The target is the ferredoxin subunit of a non-heme iron oxygenase from the Microgenomates group, or possibly one domain of it. The site combines strand edges and loops with a short helical stretch, and the binder is a nanobody.

Target sequence: MGEFVKVGKISEVTNGKMKVFNIGGKQIAIANIDGEYLAFDDACTHAQCSLAGGMLDGHTLTCYCHGAQFDIKTGKVLAPPAPSPISIYKVKVEGEDIFIEI

Starting nanobody: QVQLQESGGGLVQAGGSLRLSCAASGSISTYDNFGWYRQAPGKQRELVAAILGEYMILYANSVKGRFTISRDNAANTVYLQMNSLKPEDTAVYYCNVYERDPDGDSDAYWGQGTQVTVSS

A model of the two together, with the target as the first chain:
């Protein structure tokens, strides 16, 4: 179902920050890269570590547990050991509110 | 809140060594993630080495066995020892920290970079 759901406010995700939101029992991370908001599964596909607790450079995210890397714009694995991509969610900002399509 | 200053770059011949330093202002925590990145002309910036949390150390495959990342908590400084340098290691090297707040979220701080040039 392609429905946008409010998840939080832009004040919660300042430039350069990653923050985890719980939406319907699902952990979704949102990153703010110079005003671009990107949403992705928070669980690394290797060992379930929180991706929001990792390191981000542009769209390349490095997981803090074993160093798996993902492109957070596409969800693709860029470096092992993660075996599969992460899900990406469309983000919409209206006023001060952040919505994601689930 | 954290400011980072890299030093130790320069010109070196292939096969040589350099040691980069990243001095941090303010307190750094054992839970923070530290990285050395590099960006060569016309290329995307890439992670070279990282200390992740208390114990996990990563290296890019291209530098394994040649580079060593370390931390001196008393000096509030992270180092990158670079041995057996190759011309393809030529890049601007950036120090980075992701400061973890009490909620488990993270905020990034970057240094301004130091140039490393390896001549053939």
């Amino acid at each position: 179902m392609g429905e946008f759901v409010k998840v939080g406010k832009i004040s919660e995700v300042t430039n350069g920050k990653m923050k985890v939101f719980n939406i319907g029992g699902k952990q979704i991370a949102i990153a703010n890269i110079d005003g671009e908001y990107l949403a992705f599964d928070d669980a690394c596909t290797h060992a379930q570590c929180s991706l929001a607790g990792g390191m981000l450079d542009g769209h390349t995210l490095t997981c803090y547990c074993h160093g798996a890397q993902f492109d957070i714009k596409t969800g693709k694995v860029l470096a092992p050991p993660a075996p599969s991509p992460i899900s990406i969610y469309k983000v919409k900002v209206e006023g001060e509110d952040i919505f994601i399509e689930i | 809140q954290v400011q980072l200053q890299e030093s130790g770059g320069g010109l070196v011949q292939a096969g040589g060594s350099l040691r980069l330093s990243c001095a941090a202002s303010g307190s750094i925590s054992t839970y923070d993630n530290f990285g050395w990145y590099r960006q060569a002309p016309g290329k995307q910036r890439e992670l070279v080495a990282a200390i992740l949390g208390e114990y996990m150390i990563l290296y890019a495959n291209s530098v394994k066995g040649r580079f060593t990342i370390s931390r001196d908590n008393a000096a509030n400084t992270v180092y990158l020892q670079m041995n057996s340098l190759k011309p393809e290691d030529t890049a601007v090297y950036y120090c980075n920290v992701y400061e973890r707040d009490p909620d488990g979220d993270s905020d990034a701080y970057w240094g301004q970079g130091t140039q490393v040039t390896v001549s053939s």

The site takes in target Thr14 through Val20, Ser50, Ala52 through Asp57, Thr62 through Gly67, and Gln69. Numbering is sequential along each chain, with no antibody scheme, and residues belong to the binder unless marked as the target's. Every structure and binding outcome here came from computation rather than experiment.

## Step 1: Leu58 to Arg

Leu58 in CDR2 had no assignable contacts, because the starting design could not be placed reliably on the target. With Arg there, predicted binding came out about level with the start, which remained the incumbent. The variant's placement was also uncertain.

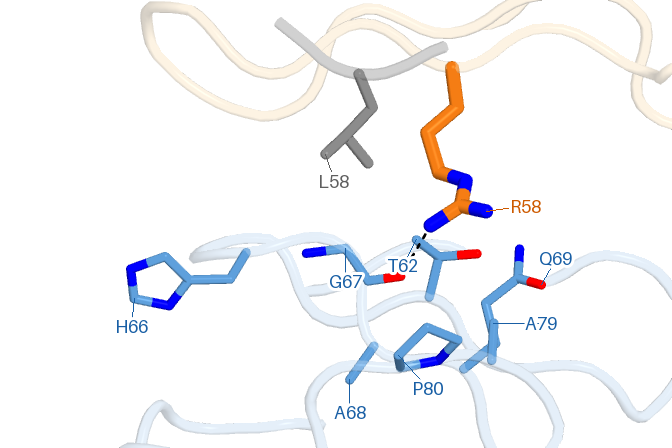
Leu58 to Arg near target Thr62, His66 and Gly67, with the old side chain gray, the new one orange and target residues blue. These views use one predicted model apiece and draw its polar contacts as dashes; the text goes by what most predictions agree on, which may be fewer bonds.

## Step 2: Leu52 to Phe

Leu52, also in CDR2, likewise had no defined partners. Relative to the incumbent, Phe strengthened the predicted association, and it was kept. The binder now had a credible pose, with the ring against target Gly54, Met55, Thr62 and Tyr64. A broad nonpolar face probably helped anchor it on this patch.

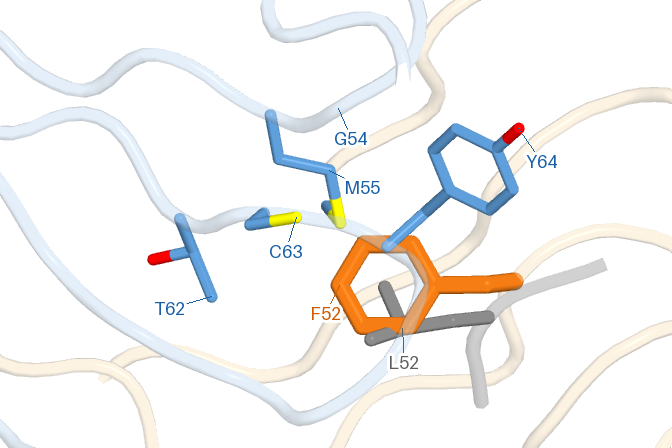
Leu52 to Phe beside target Gly54, Met55, Thr62 and Tyr64.

## Step 3: Tyr98 to Val

Tyr98 in CDR3 lay against target Met18, Met55 and Leu56, and hydrogen-bonded to that leucine's backbone. With Val in place, the binder was predicted to bind more tightly, and the mutation was carried forward.

Val touched only target Met55, while Asn33 and Phe52 lost their contacts with target Gly54. These losses do not explain the gain, though Tyr may have been a crowded fit.

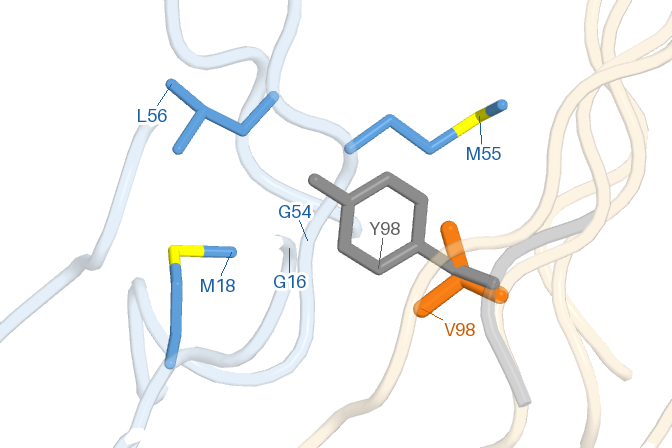
Tyr98 to Val beside target Met18, Met55 and Leu56.

## Step 4: Asn96 to Gly

Asn96, at the base of CDR3, rested on target Met55. Predicted affinity worsened sharply with Gly, so Asn stayed. No reliable pose remained, possibly because Gly both removed packing and loosened the base of the loop.

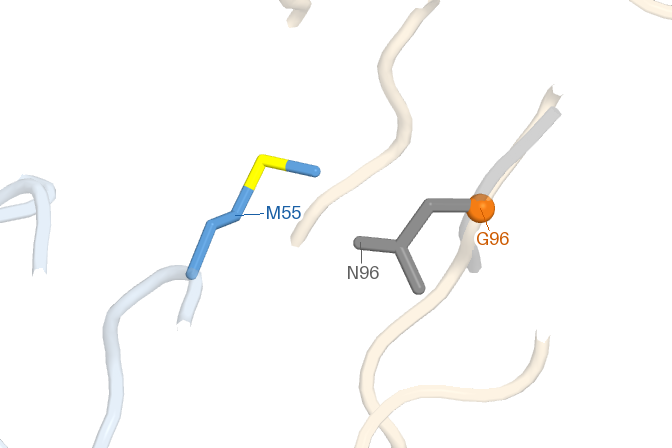
Asn96 to Gly near target Met55, with the variant laid onto the earlier design's pose.

## Step 5: Ala108 to Gln

Ala108 in CDR3 made a main-chain hydrogen bond with the backbone of target Gly16. The Gln variant's computed affinity was higher, and it became the incumbent.

Gln kept that bond, added hydrogen bonds to the backbone of target Gly54 and Leu56, and lay along target Met55 and Leu56. Val98 also reached target Gly54. An amide long enough to meet the target backbone apparently outweighed the packing that Asn33 and Tyr55 lost.

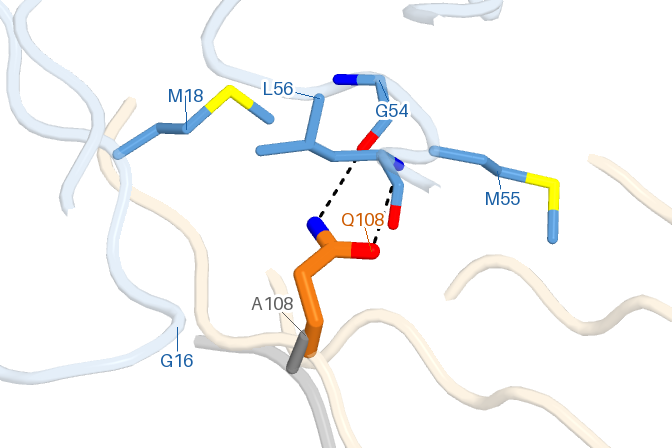
Ala108 to Gln with target Gly16, Gly54, Met55 and Leu56.

## Step 6: Gly35 to Asn, Asp105 to Arg, Asp107 to Ser

Gly35 in CDR1 grazed target Met55. In CDR3, Asp105 touched target Lys17, formed a salt bridge with target Lys19 and hydrogen-bonded to the backbone of target Val20. Asp107 was salt-bridged to target Lys17.

The triple mutant was predicted to engage far less tightly than the incumbent and was dropped. It had no dependable pose. Removing two acids and adding Arg beside two lysines is a plausible cause, but no mutation can be blamed alone.

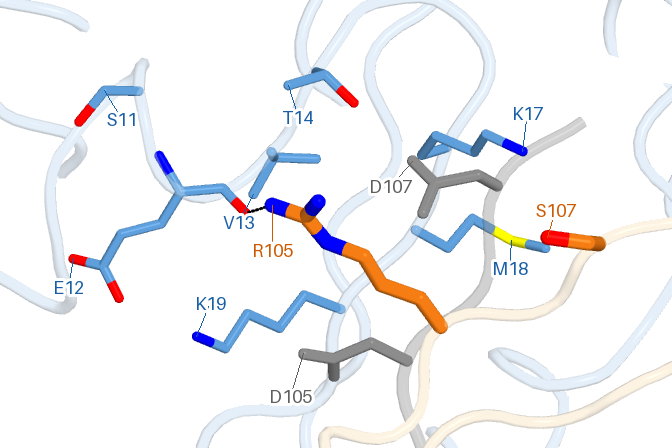
Asp105 to Arg and Asp107 to Ser near target Lys17 and Lys19.

## Step 7: Leu58 to Val, Gly104 to Ser, Asp107 to Gly

Leu58 brushed target Thr62 and Gly67, and Gly104 in CDR3 skimmed target Val20, Ser50, Ala52 and Gly53. Asp107 still paired with target Lys17. In predicted binding, this combination came out far behind the incumbent and was discarded.

The pose shifted. Val58 met target Gly67, Ser104 found no consistent partner, the salt bridge from position 107 vanished, and Val98 came off target Gly54 and Met55. Moving a glycine within CDR3 may have reshaped the loop, though the three effects cannot be separated.

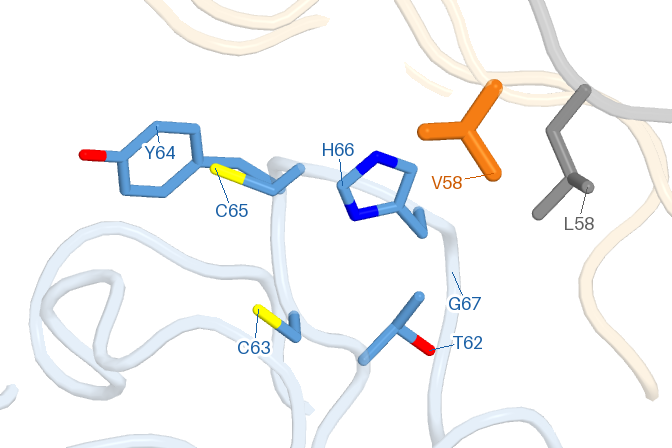
Leu58 to Val near target Thr62, His66 and Gly67.

## Step 8: Phe34 to Met, Val98 to Thr, Asp107 to Glu

Phe34 in CDR1 made only glancing contact with target Met55, Val98 sat against target Gly54 and Met55, and Asp107 bridged to target Lys17. Together the mutations strengthened the modelled association, and all three were kept.

Each new residue touched the target only lightly, and Glu107 did not retain the salt bridge. Elsewhere, Asn33 regained target Met55 and Tyr55 regained target Tyr64. The benefit may have come indirectly from better seating, and no single mutation gets the credit.

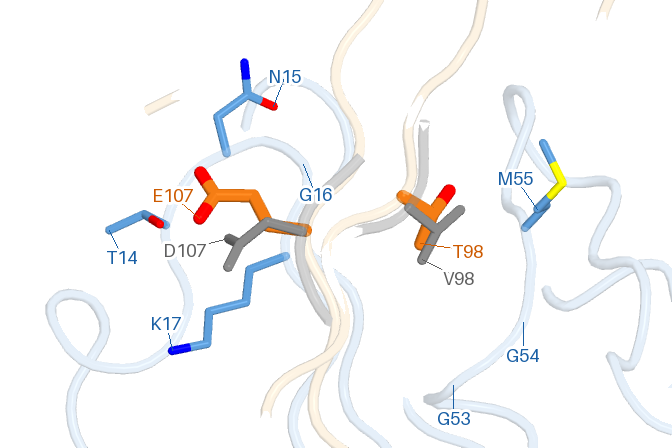
Asp107 to Glu and Val98 to Thr with target Lys17, Gly54 and Met55.

## Step 9: Phe52 to Val

Phe52 spanned target Met55, Thr62 and Tyr64. With Val there, the binder was expected to bind much more loosely, so Phe stayed.

Val kept target Met55 and Tyr64 but missed target Thr62, and framework Arg45 lost its salt bridge to target Asp57. New hydrogen bonds elsewhere apparently could not compensate for the missing ring.

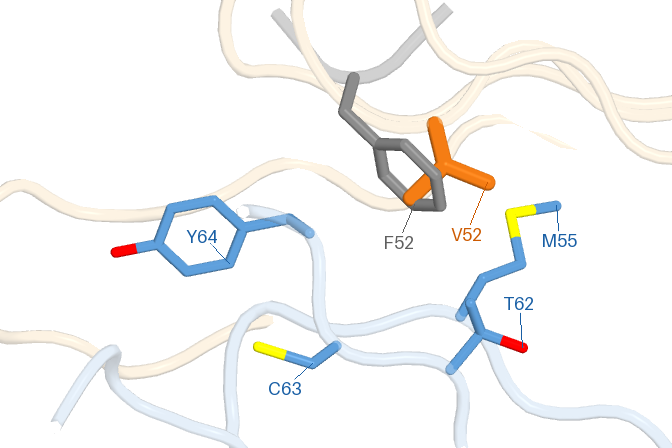
Phe52 to Val beside target Met55, Thr62 and Tyr64.

## Step 10: Met56 to Leu

Met56 in CDR2 leaned on target Cys65 and His66. Predicted affinity was roughly maintained with Leu, and the incumbent was unchanged. Leu kept only target His66, which suggests that the cysteine contact from this position contributed little.

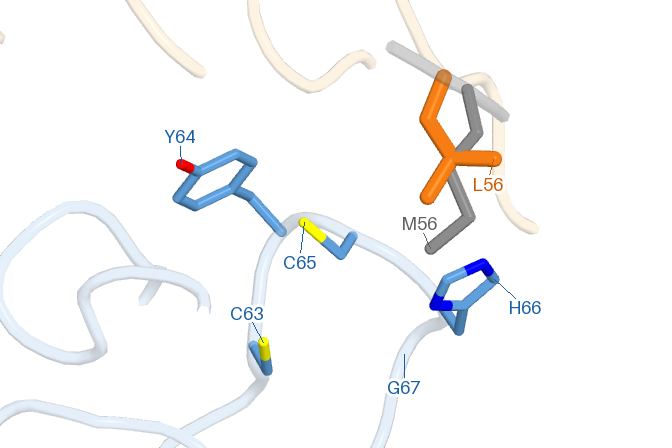
Met56 to Leu near target Cys65 and His66.

## Step 11: Phe52 to Leu, Ser106 to Ala, Gln108 to Ser

Phe52 covered target Met55, Thr62 and Tyr64. Ser106 in CDR3 paired backbones with target Met18 and hydrogen-bonded to the backbone of target Ala52. Gln108 held target Gly16 and Gly54 through Leu56. The variant's computed affinity was lower than the incumbent's, and it was set aside.

Both backbone pairings survived, and Ala106 touched target Gly53. However, the side-chain hydrogen bonds from positions 106 and 108 disappeared, and Leu52 missed target Thr62. Any of these losses could have contributed.

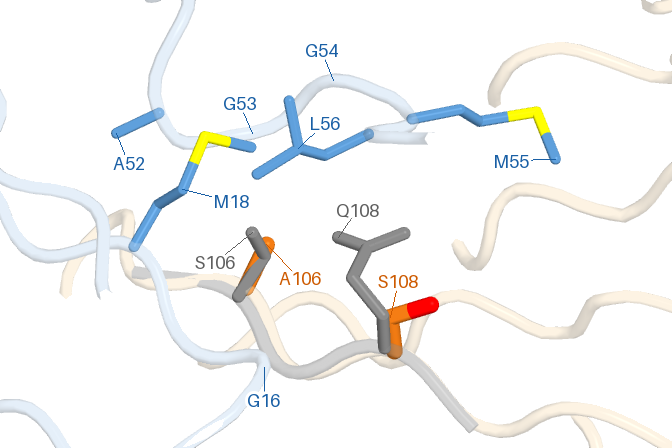
Ser106 to Ala and Gln108 to Ser with target Gly16, Met18 and Ala52 through Leu56.

## Step 12: Phe52 to Ser

Here the ring contacting target Met55, Thr62 and Tyr64 was exchanged for a small polar group. The binder bearing Ser was predicted to engage less tightly than the incumbent and was not kept.

Ser retained only target Tyr64, while Ala50 moved against target Met55 and Leu58 against target His66 and Gly67. Lost nonpolar coverage probably explains the drop, and those neighbours may have made it milder than with Val.

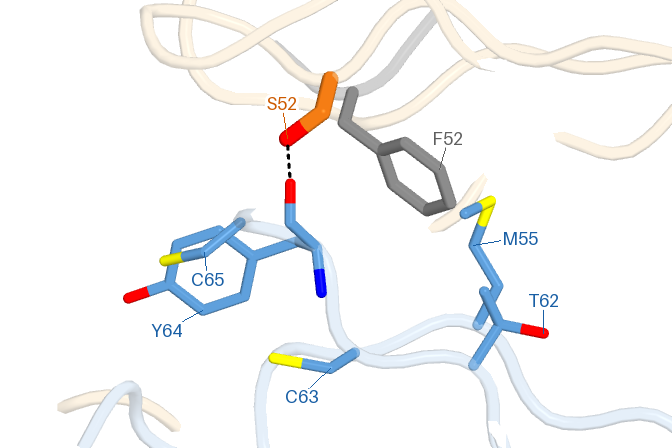
Phe52 to Ser beside target Met55, Thr62 and Tyr64.

## Step 13: Ser106 to Asp

Ser106 linked the backbones of target Met18 and Ala52. In the predictions, Asp came out far behind the incumbent and was rejected. The variant could not be placed with confidence. A carboxylate is likely a poor substitute here, since it is costly to bury and cannot donate a hydrogen bond as a hydroxyl can.

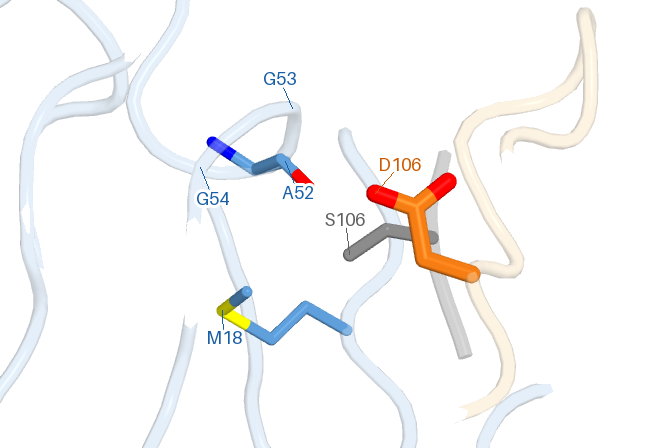
Ser106 to Asp near target Met18, Ala52 and Gly53.

## Step 14: Ser106 to Val

The same serine, bonded to target Met18 and Ala52, was given a branched nonpolar replacement. Val greatly weakened the predicted association, and Ser stayed.

Val kept the backbone pairing and pressed against target Met18, Ala52 and Gly53, but lacked the hydroxyl's bond. Asp105 also lost its bond to target Val20, and Gln108 its packing against target Met55. The added bulk probably nudged the loop out of position.

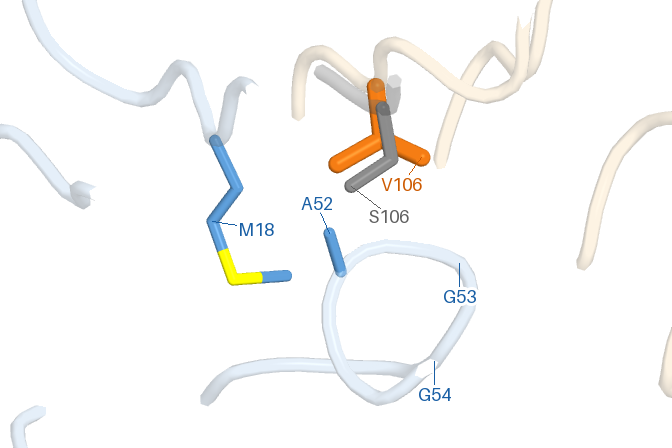
Ser106 to Val near target Met18, Ala52 and Gly53.

## Step 15: Arg100 to Pro

Arg100 in CDR3 lay against target Gly53 and Tyr64 and hydrogen-bonded to that glycine's backbone. Modelled affinity worsened greatly with Pro, so Arg was retained.

Pro made no lasting contact. Asp105 gained a salt bridge to target Lys17 but lost its bond to target Val20, and Gln108 slipped off target Met55. Besides removing Arg's contacts, the rigid ring may have distorted CDR3.

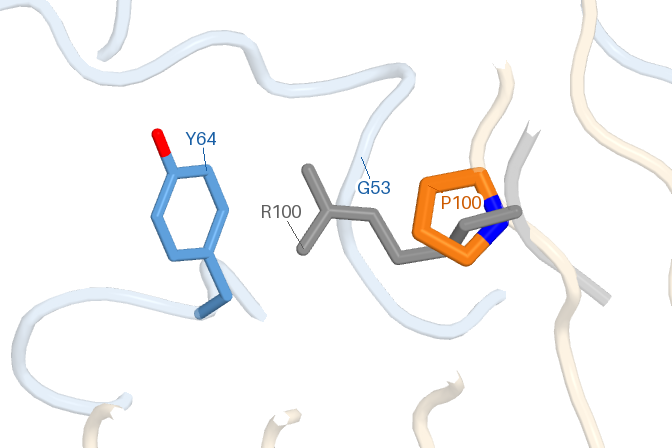
Arg100 to Pro near target Gly53 and Tyr64.

## Step 16: Ser106 to Arg

This mutation put a long cationic side chain where Ser106 joined target Met18 and Ala52. Computed affinity was far lower than the incumbent's, and the variant was dropped.

Arg kept the backbone pairing and touched target Gly53, but lost the bond to target Ala52. Asp105 and Gln108 suffered the same losses as with Val, again suggesting a space suited to a small hydrogen-bond donor.

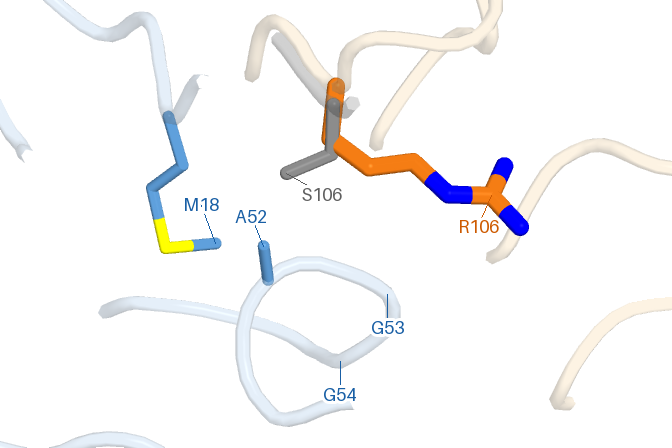
Ser106 to Arg near target Met18, Ala52 and Gly53.

## Step 17: Phe52 to Tyr

Tyr added a hydroxyl to the ring lying on target Met55, Thr62 and Tyr64. With it in place, the binder was predicted to bind far more loosely, and Phe remained.

Tyr52 missed target Thr62, Tyr55 came off target Tyr64, and Met56 came off target His66. The hydroxyl probably could not be accommodated without disturbing CDR2.

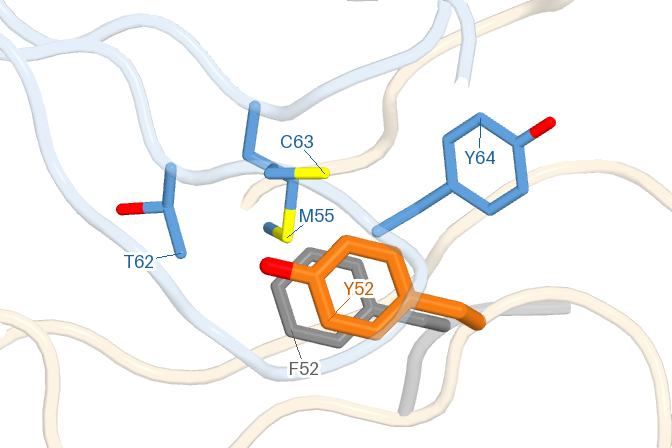
Phe52 to Tyr beside target Met55, Thr62 and Tyr64.

## Step 18: Ala50 to Ile, Phe52 to Trp, Asp105 to Trp

Ala50 in CDR2 just reached target Met55, Phe52 covered target Met55, Thr62 and Tyr64, and Asp105 held target Lys19 and Val20. Predicted affinity worsened severely, and none of the mutations was kept.

There was no trustworthy pose to inspect. Crowding from three larger side chains and loss of the acid are both plausible causes.

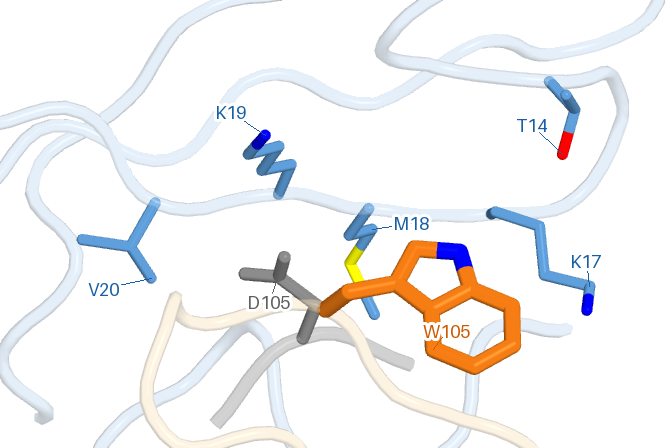
Asp105 to Trp near target Lys17, Lys19 and Val20.

## Step 19: Gly35 to Glu

Gly35 had only marginal contact with target Met55. The binder bearing Glu was expected to engage far less tightly than the incumbent, so Gly stayed.

The pose became uncertain, as it had in the triple mutant containing Asn35. There may be little room for a side chain here, particularly a polar one beside the target methionine.

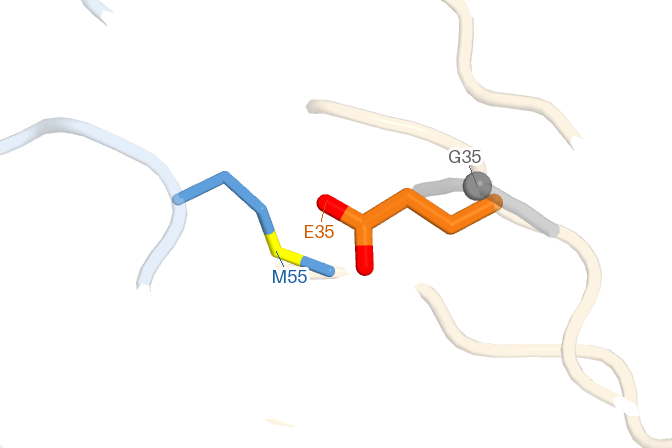
Gly35 to Glu near target Met55.

## The final design and what the target wants

The best design was the incumbent from step 8, with a confidently modelled interface and far better predicted binding than the start. Its net mutations were Phe34 to Met, Leu52 to Phe, Tyr98 to Thr, Asp107 to Glu and Ala108 to Gln.

Final nanobody: QVQLQESGGGLVQAGGSLRLSCAASGSISTYDNMGWYRQAPGKQRELVAAIFGEYMILYANSVKGRFTISRDNAANTVYLQMNSLKPEDTAVYYCNVTERDPDGDSEQYWGQGTQVTVSS

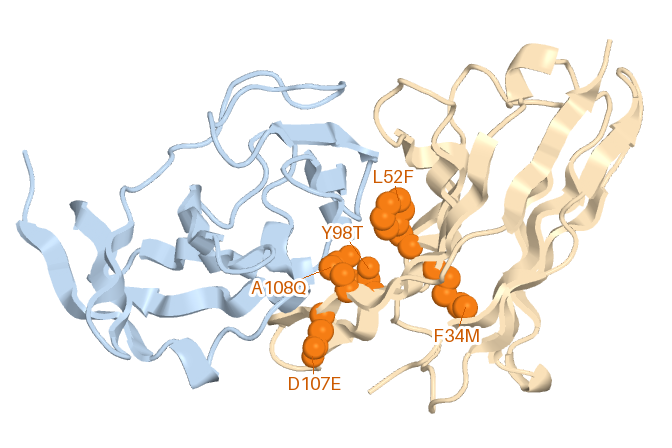
The final complex, with the target pale blue, the binder pale orange and side chains that differ from the start as orange spheres.

The predictions favored a binder that surrounded target Met55, using Asn33, Tyr37, Phe52, Asn96 and Gln108. Position 52 did best with a plain phenyl ring that also reached target Thr62 and Tyr64. Nearby, Tyr55 and Met56 covered the target loop from Tyr64 to His66, and position 56 tolerated Leu. Framework Tyr37, Arg45 and Trp110 met target Asp57, with Arg45 supplying a salt bridge.

In CDR3, the predictions favored hydrogen bonds to the target backbone from side chains of suitable reach: Arg at 100, a small hydroxyl at 106 and a long amide at 108. The best design also kept an acid at 105 facing target Lys19, although that position was never changed alone. It managed without a salt bridge from 107, and position 98 did better with a compact residue than with Tyr.

The changes to avoid, on these predictions, were shrinking or hydroxylating Phe52, putting bulk or charge at 106, and introducing Glu at 35, Gly at 96 or Pro at 100.